Study Guide: Nanobody Changes Against an IraD/Gp25-like Protein

The target is the IraD/Gp25-like domain-containing protein from Persephonella hydrogeniphila.

Target sequence: MMLKTEFQNLLEDINQSIDVILFTRKGEKIFEPEFGCGIWELLDRGIEQVPVLIASVYDALNKWEKRIRVDKVKINSFEPNTGQVSIEIYYTMRNNNERGIYRGNLS
Starting nanobody, numbered sequentially along the chain: QVQLVESGGGVVQTGDSLMLSCTVSGHVSSNSVSGWFRQTPRKQREFVAAILYNGVVEIYGNSVKGRFTVSRDNAKNMVYLRMNSLKPEDTAVYFCAVFQLTGSYSSYRVIDTYWGQGTQVTVSS

Predicted structure:
């Protein structure tokens, strides 16, 4: 059975965009070096970087994914030494008020 | 100046629940982050949980995954930590903290950090 790679709904596209925003390391996009999120950089910085990370995650989503309103973000597992991160994002699409949930794990 | 007073600590048994409260006095900006940290006598201070001022973003350390919930009530100037399924490993002095940030988007920096005096939580086996 062939995959229909040309057909995707808006919800899947939004969740893929969120995934890229959260897990692109700073500097990976040469054209846009500030694009992404600093989750990986926190692993090297100690506890004083947690507040910067939490504020930066919220702003990154609002800046780079404008099709949604972010209702809640839960970073449920953050362990700097293992690199394991578990994230849930509850959102509302601005164009039609449909709700979505992004779930991601890193590493 | 910002002042923090923790309450709700005590001695409980393995499996019990406990809720810590932190009263925040003074001005905090909409960029602030509130959090909970803990320290045992033989280890460095450990991150437990944090929450953005608007309540939208919560983050948890791996050691408390699924067991603890941070919340805030800005009308009462309170930050909470609900701790469920407590284990002896959770025994520590718990500190409330508030971080004031400046900047925006890709340039946030902590400009002020405030700590409470701590409240002892002891979990018996």
């Amino acid at each position: 059975m062939m995959l229909k790679t040309e057909f995707q709904n808006l919800l899947e596209d939004i969740n893929q965009s969120i995934d890229v925003i959260l897990f692109t390391r700073k500097g990976e996009k040469i054209f846009e070096p500030e694009f992404g999120c600093g989750i990986w950089e926190l692993l090297d910085r100690g506890i004083e970087q947690v507040p910067v990370l939490i504020a930066s995650v919220y702003d990154a989503l609002n800046k780079w994914e404008k099709r949604i309103r972010v209702d809640k973000v839960k970073i449920n597992s953050f362990e700097p030494n293992t690199g394991q991160v578990s994230i849930e994002i509850y959102y509302t699409m601005r164009n039609n008020n449909e709700r979505g949930i992004y779930r991601g794990n890193l590493s | 100046q910002v002042q923090l007073v923790e309450s709700g600590g005590g001695v409980v048994q393995t499996g019990d629940s406990l809720m810590l409260s932190c009263t925040v006095s003074g001005h905090v900006s909409s960029n602030s982050v509130s959090g909970w940290f803990r320290q045992t006598p033989r280890k460095q201070r450990e991150f437990v949980a944090a929450i953005l001022y608007n309540g939208v973003v919560e983050i948890y350390g791996n050691s408390v995954k699924g067991r603890f919930t941070v919340s805030r009530d800005n009308a009462k100037n309170m930050v909470y930590l609900r701790m469920n399924s407590l284990k002896p490993e959770d025994t520590a002095v718990y500190f409330c903290a508030v971080f004031q940030l400046t900047g925006s988007y890709s340039s946030y920096r902590v400009i002020d950090t405030y700590w409470g005096q701590g409240t002892q939580v002891t979990v018996s086996s």

Every structure and every verdict on binding below was computed by a model; none was measured in a lab.

Round 1. Problem: Should I expect L52I (CDR2) with Y105F and Y108F (both CDR3) to leave binding to the target intact, or change it?
Solution: Change it, for the worse, by prediction. I52 still packs on the target's I54 and Y58, and F108 still covers A55, S56 and D59. Position 105 is where contacts go: Y105 hydrogen-bonds to W64 and, through its backbone, to D59, while F105 keeps only packing on D59 and K63. Phenylalanine has no hydroxyl, which may contribute, but the three changes can't be separated. The start remains the current lead.

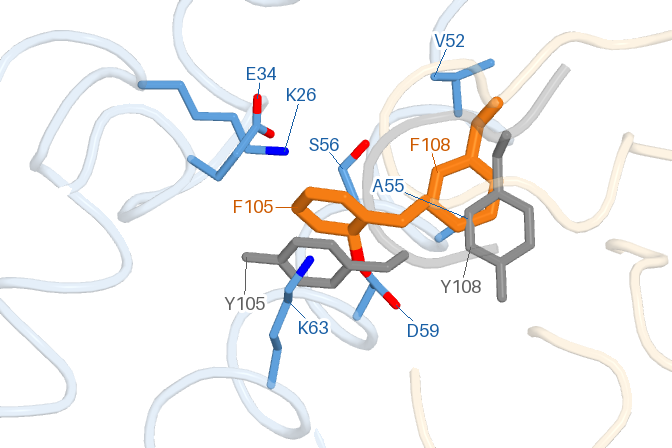
Y105F and Y108F in close-up, with the old side chains gray, the new ones orange and the target's K26, E34, V52, A55, S56, D59 and K63 blue. Dashes in these pictures mark polar contacts in a single prediction; a bond that most other predictions lack is treated as absent in the text.

Round 2. Problem: Predict the consequence of V56A (CDR2), Y105R and R109Y (both CDR3) for target engagement.
Solution: Probably weaker engagement. A56 keeps its backbone pairing with the target's V73 and its packing on Y58, but loses V70 and K72. R105 gives up W64 and the backbone bond to D59, and sits close to K63. Two positive charges side by side should repel, a likely part of the cost. Residue 109 only grazes V52 in either form. The current lead stays.

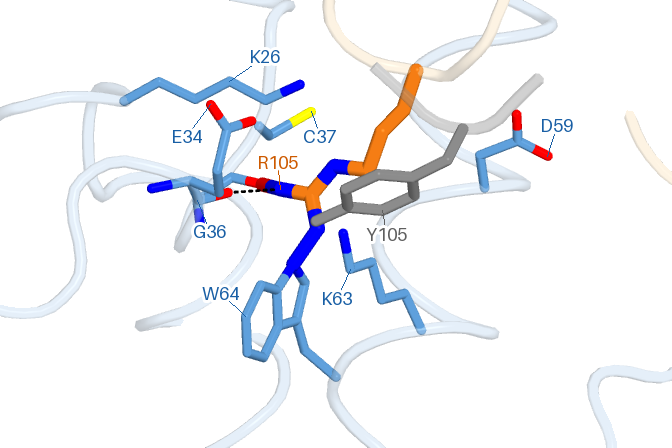
Y105R in close-up, with the target's K26, E34, G36, C37, D59, K63 and W64.

Round 3. Problem: If we swap in the variant with E58T (CDR2), L101I and Y108L (both CDR3), does the binder hold onto the target any differently?
Solution: Yes, it is predicted to lose hold. E58 forms a salt bridge with the target's K72. T58 keeps the backbone pairing with V73 and I75 and adds a side-chain bond to V73's backbone, but threonine carries no charge to pair with K72, a plausible reason for some of the loss. I101 no longer reaches V52, L108 keeps only A55, and backbone bonds from G55, Y60 and Y105 also vanish. The blame is shared, and the current lead stays.

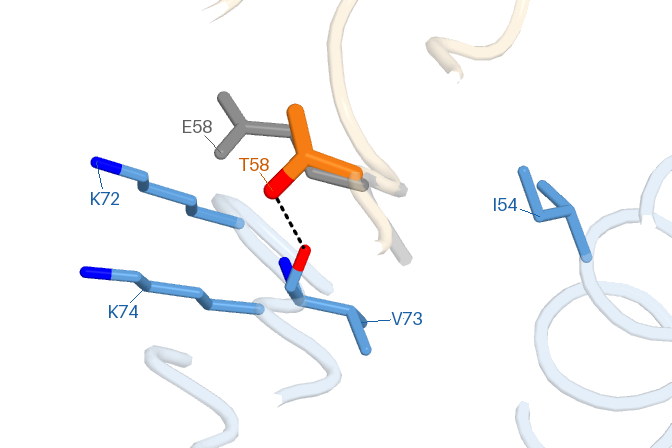
E58T in close-up, with the target's I54, K72, V73 and K74.

Round 4. Problem: V33F, in CDR1: good idea or bad idea for binding?
Solution: Bad idea; predicted binding drops sharply. V33 packs on the target's P51 and I54. With F33 the model can't settle on a reliable placement, so there are no new contacts to read. Phenylalanine is much bulkier than valine, and the likely inference is that this spot lacks room for it. The change stands alone, so the loss belongs to it. The current lead stays.

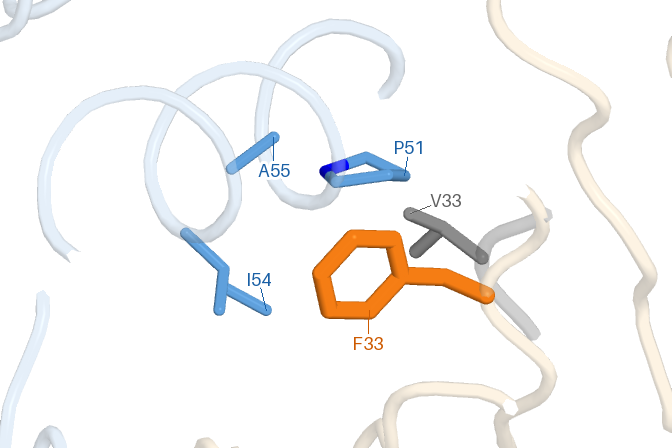
V33F in close-up, with the target's P51, I54 and A55.

Round 5. Problem: Should I expect V33F (CDR1), I59F (CDR2) and Y105M (CDR3) to leave binding to the target intact, or change it?
Solution: Change it, much for the worse, by prediction. Again no trustworthy placement emerges. At stake are V33's packing on the target's P51 and I54, I59's on V50, I54, I75 and F78, and Y105's contacts with D59, K63 and W64. V33F alone already costs this much in round 4, so this round says little about the other two changes. The current lead stays.

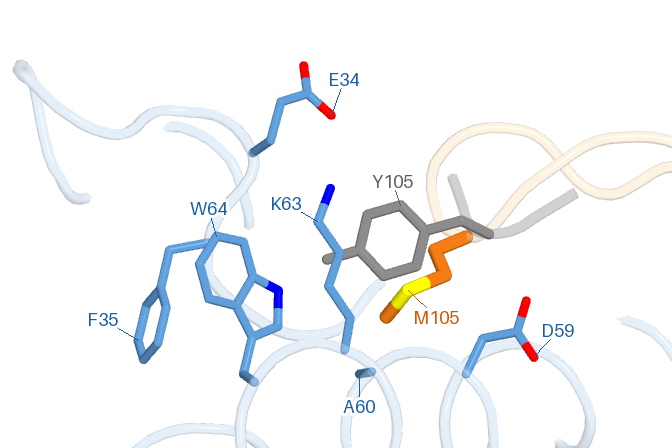
Y105M in close-up, with the target's E34, F35, D59, A60, K63 and W64.

Round 6. Problem: Predict the consequence of I51V (CDR2), Y108F and R109P (both CDR3) for target engagement.
Solution: Probably much weaker engagement. Residue 51 brushes I54 before and after. F108 loses all steady contact with the target, although the same residue kept its contacts in round 1. P109 now packs on V52, but V110 leaves P51, and backbone bonds to D59 and F78 disappear. Proline restricts the backbone, so it may have reshaped the loop, though no variant isolates it. The current lead stays.

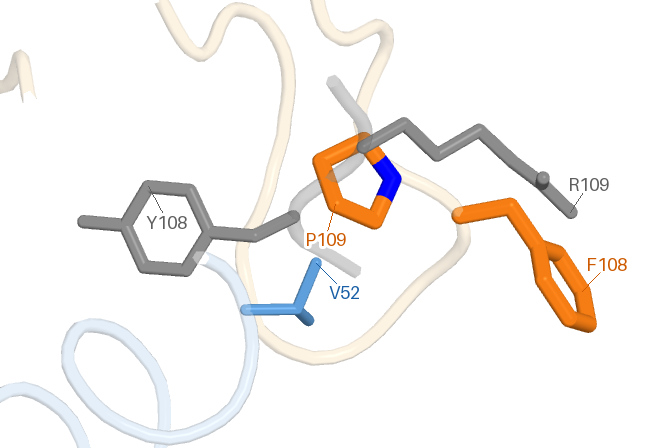
Y108F and R109P, with the old binder laid onto the new pose and the target's V52 shown.

Round 7. Problem: If we swap in the N54L variant, in CDR2, does the binder hold onto the target any differently?
Solution: Yes, it is predicted to lose hold. N54 hydrogen-bonds to the target's Y58; L54 only grazes it. Leucine's side chain can't form hydrogen bonds, which probably explains the loss, and no other change muddies the comparison. The current lead stays.

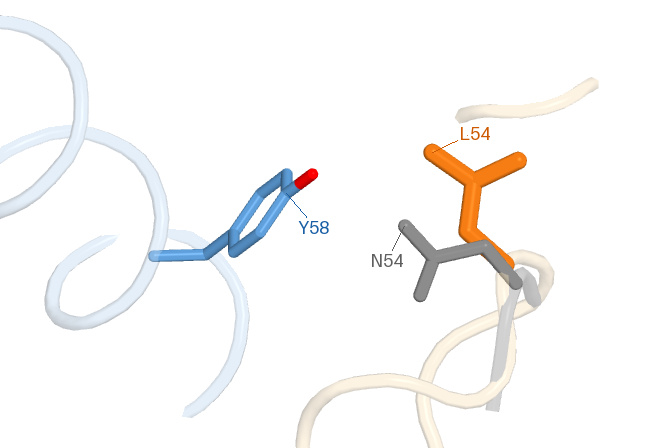
N54L in close-up, with the target's Y58.

Round 8. Problem: V56I (CDR2) with Y105F and S106F (both CDR3): good idea or bad idea for binding?
Solution: Good idea; predicted affinity rises. I56 repeats V56's contacts. F105 loses the hydrogen bond to the target's W64 but still packs on it, keeps the backbone bond to D59 and adds A60. S106's hydrogen bond to E34 gives way to F106 packing on both K26 and E34; the larger aromatic surface may help there. Credit stays shared among the three. This variant becomes the current lead.

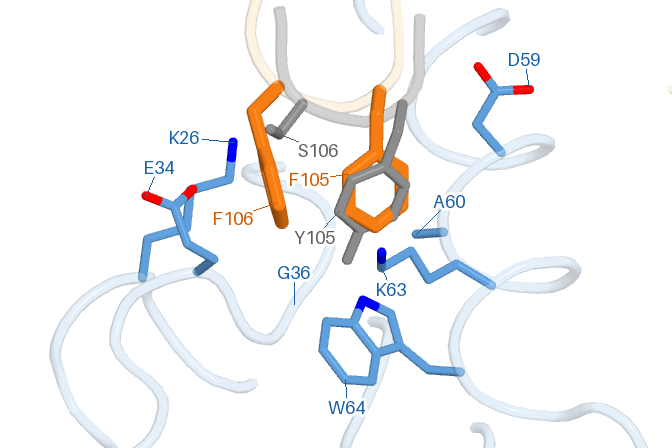
Y105F and S106F in close-up, with the target's K26, E34, G36, D59, A60, K63 and W64.

Round 9. Problem: Should I expect G55N and E58R, both in CDR2, to leave binding to the target intact, or change it?
Solution: Change it, much for the worse, by prediction. N55 loses G55's backbone bond to the target's K72. R58 keeps the backbone pairing with V73 and I75 but loses both packing on K72 and the salt bridge. Arginine puts a positive charge where a negative one met a lysine, a likely contributor, though N55 may share the blame. The current lead stays.

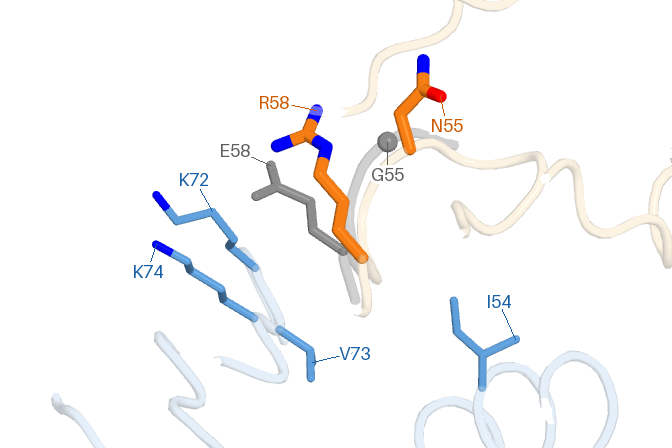
E58R and G55N in close-up, with the target's I54, K72, V73 and K74.

Round 10. Problem: Predict the consequence of V57E and I59M, both in CDR2, for target engagement.
Solution: Probably much weaker engagement. E57 stops packing on the target's Y58, though its side chain bonds to that residue's backbone and it touches the target's own V57 and I75. M59 holds I75 and gains L53, but loses V50, I54 and F78. A charged glutamate is a poor match for mostly greasy surroundings, which may explain part of the drop. The current lead stays.

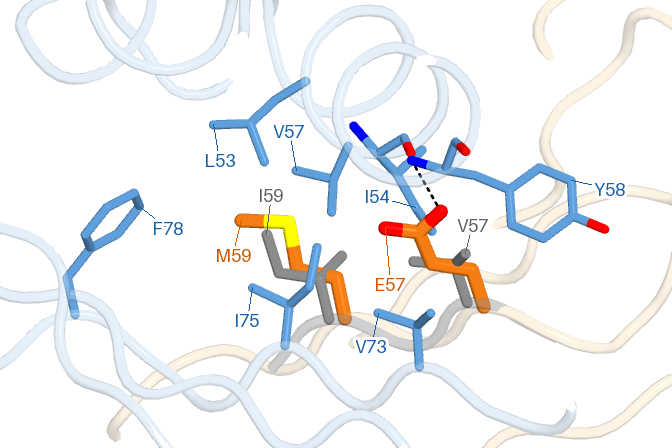
I59M and V57E in close-up, with the target's L53, I54, V57, Y58, V73, I75 and F78.

Round 11. Problem: If we swap in the variant with V33A (CDR1) and Y108R (CDR3), does the binder hold onto the target any differently?
Solution: Yes, it is predicted to hold on better. A33 still packs on the target's P51. Y108 packs on V52, A55, S56 and D59 and hydrogen-bonds to D59; R108 keeps only A55 but forms a salt bridge with D59. That pairing of opposite charges may help, though the two changes aren't separated. The gain comes despite losing N54's bond to Y58 and F105's packing on A60 and W64. This variant becomes the current lead.

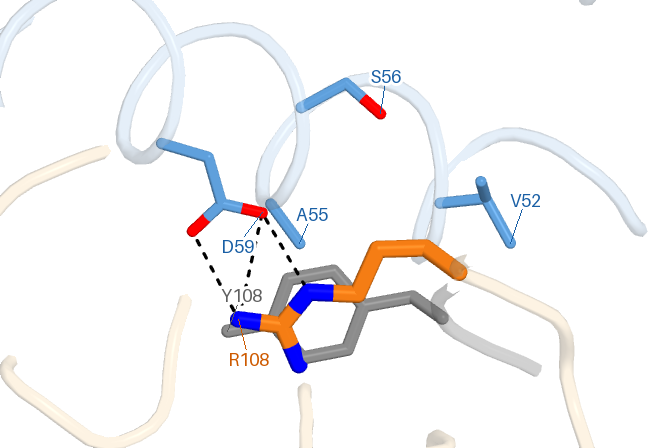
Y108R in close-up, with the target's V52, A55, S56 and D59.

Round 12. Problem: L52W (CDR2) with F105R (CDR3): good idea or bad idea for binding?
Solution: Bad idea; predicted binding drops sharply. W52 stays on the target's I54 and A55 but leaves Y58. F105 packs on D59 and K63, while R105 holds nothing steadily. As in round 2, a positive charge is a doubtful neighbor for K63. I59 also loses V50 and F78, and the share of each change is unknown. The current lead stays.

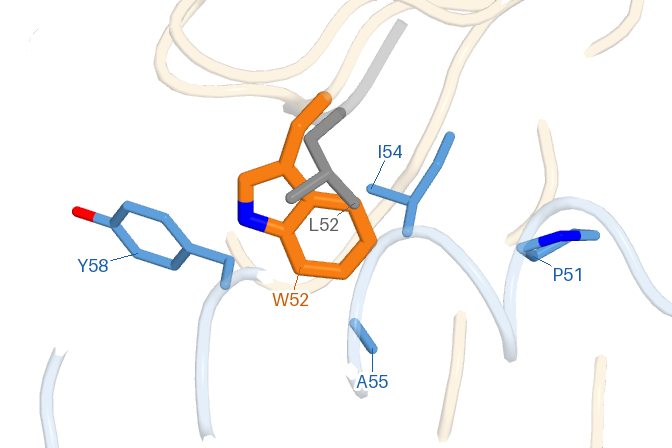
L52W in close-up, with the target's P51, I54, A55 and Y58.

Round 13. Problem: Should I expect V57F and I59W, both in CDR2, to leave binding to the target intact, or change it?
Solution: Change it, much for the worse, by prediction. V57 packs on the target's I54, Y58 and V73, and I59 on V50, I54, I75 and F78. With the aromatic pair, the model finds no placement it trusts. Both newcomers are far bulkier, so crowding is a reasonable guess, but which one matters more is unknown. The current lead stays.

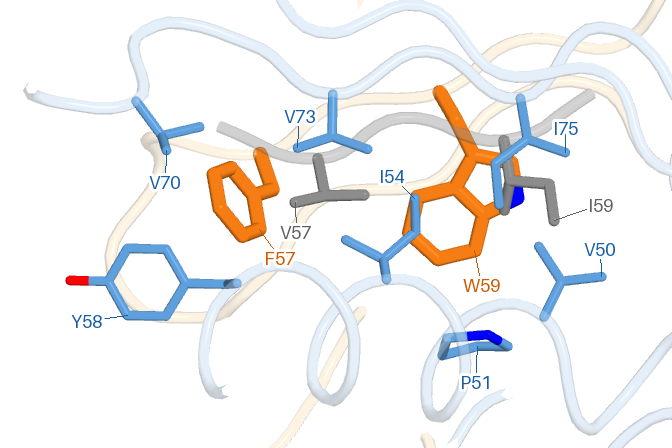
I59W and V57F in close-up, with the target's V50, P51, I54, Y58, V70, V73 and I75.

Round 14. Problem: Predict the consequence of V110I, in CDR3, for target engagement.
Solution: Probably stronger engagement. V110 packs on the target's P51; I110 packs on P51 and V52. Isoleucine keeps valine's branching next to the backbone and is one carbon longer, which may account for the extra reach. F105 also gains a backbone bond to K26, while F37 and F47 lose some packing on I47 and F78. This single change earns its own credit and becomes part of the current lead.

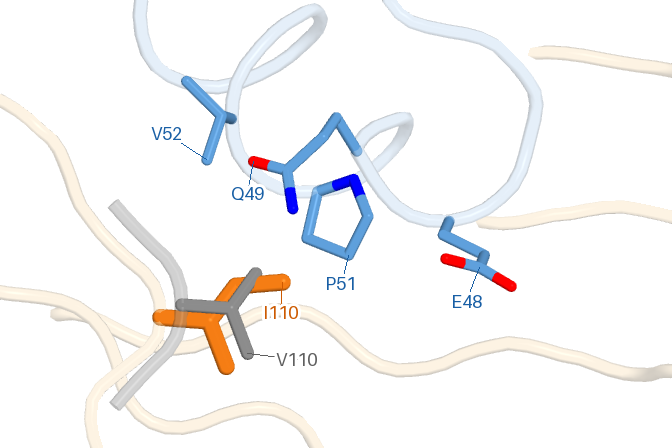
V110I in close-up, with the target's E48, Q49, P51 and V52.

Round 15. Problem: If we swap in the variant with N54Y (CDR2), R109L and I110T (both CDR3), does the binder hold onto the target any differently?
Solution: Yes, it is predicted to lose hold badly, with no dependable placement. Residues 54 and 109 only graze the target's Y58 and V52 beforehand, whereas I110 packs on P51 and V52. Threonine is smaller and more polar than isoleucine, so I110T is a reasonable suspect, not a proven one. The current lead stays.

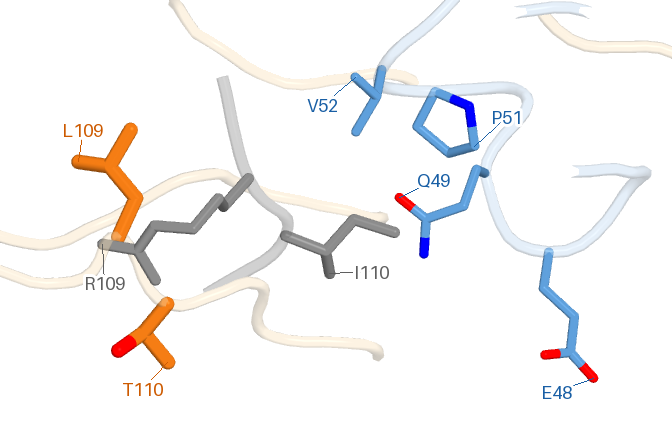
I110T and R109L, with the variant laid onto the earlier design's pose and the target's E48, Q49, P51 and V52 shown.

Round 16. Problem: I56V (CDR2) with I110L (CDR3): good idea or bad idea for binding?
Solution: Bad idea; predicted binding drops sharply. V56 keeps every contact of I56. L110 loses the target's P51 and V52, and nearby L101 leaves P51 while F105 leaves D59 and its backbone bond to K26. Leucine matches isoleucine in size but branches farther from the backbone, so shape may matter here. The contacts point toward 110 without proving it. The current lead stays.

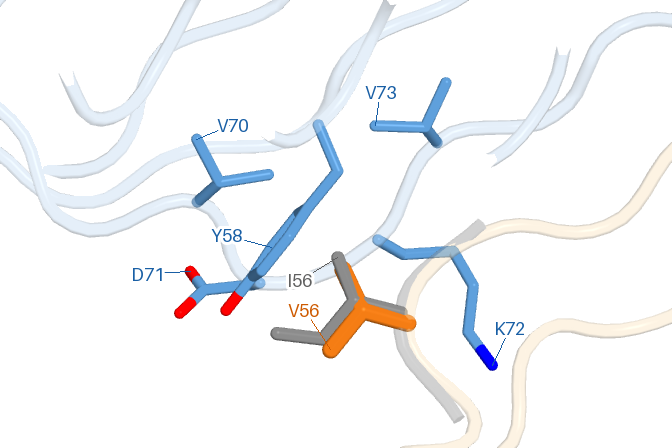
I56V in close-up, with the target's Y58, V70, D71, K72 and V73.

Round 17. Problem: Should I expect A33L (CDR1) and R108Y (CDR3) to leave binding to the target intact, or change it?
Solution: Change it, much for the worse, by prediction. L33 packs on the target's V50 as well as P51, and Y108 on P51 and A55, but the salt bridge to D59 is gone. Tyrosine has no positive charge to replace it, a possible part of the loss. L52 also leaves A55 and Y58, and contacts regained by F37, F47 and N62 don't rescue the prediction. The current lead stays.

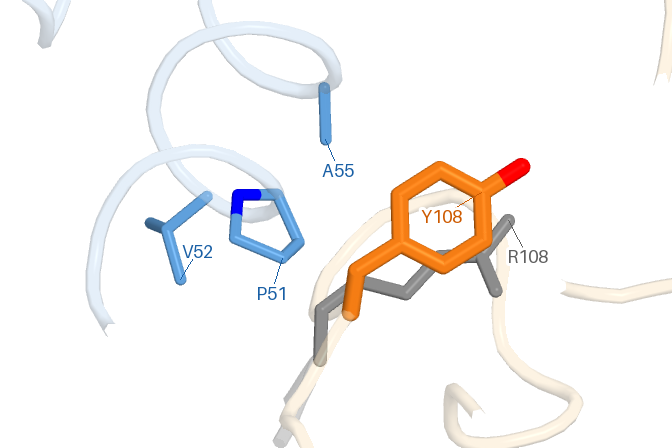
R108Y, with the old binder laid onto the new pose and the target's P51, V52 and A55 shown.

Round 18. Problem: Predict the consequence of N54R (CDR2) and F105W (CDR3) for target engagement.
Solution: Probably much weaker engagement. R54 gains packing on the target's Y58. W105 still packs on D59 and K63 but loses W64, K26 and the backbone bond to K26, and F106 leaves E34. Tryptophan is larger than phenylalanine and may fit this pocket of contacts less well, though R54 can't be cleared. The current lead stays.

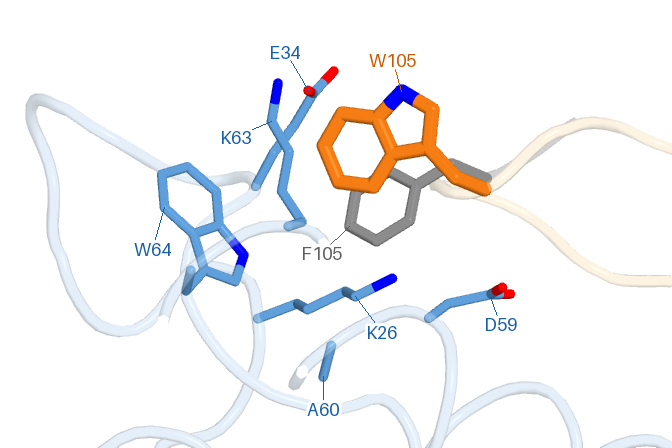
F105W in close-up, with the target's K26, E34, D59, A60, K63 and W64.

The overall best is therefore the round 14 design, which carries V33A, V56I, Y105F, S106F, Y108R and V110I and is predicted to bind far better than the start.

Final sequence: QVQLVESGGGVVQTGDSLMLSCTVSGHVSSNSASGWFRQTPRKQREFVAAILYNGIVEIYGNSVKGRFTVSRDNAKNMVYLRMNSLKPEDTAVYFCAVFQLTGSFFSRRIIDTYWGQGTQVTVSS

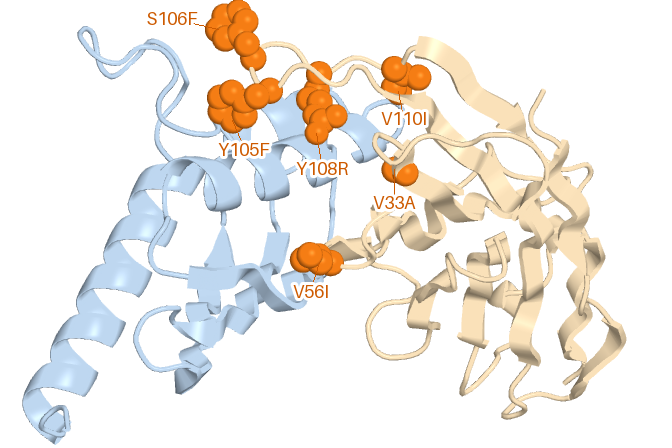
The whole final complex, with the target pale blue, the binder pale orange and the side chains that differ from the start as orange spheres.

What this target wants from a binder

The predictions favor a greasy CDR2 core against the target's V50, I54, Y58, V73 and I75: leucine at 52, valine at 57 and isoleucine at 59. Every replacement tried there sits in a losing round, though never alone. Position 56 accepts valine or isoleucine with the same contacts, while alanine reaches less. Position 58 wants a negative charge facing K72, and G55 is best left alone, a weaker lesson because it was changed only alongside E58R.

Position 33, against P51, should stay small: phenylalanine alone is predicted to be very costly, and leucine appears in a losing pair. At 110, isoleucine is the clearest gain, while leucine and threonine fall in losing combinations. In CDR3, phenylalanine at 105 and 106 and arginine at 108, facing D59, all arrive in winning combinations, so their separate worth is unproven; F105 also appears in a losing one. Avoid a positive charge at 105, near K63. Asparagine at 54 beat leucine in the starting design, but its bond to Y58 is absent from the final one, so its value there is less certain.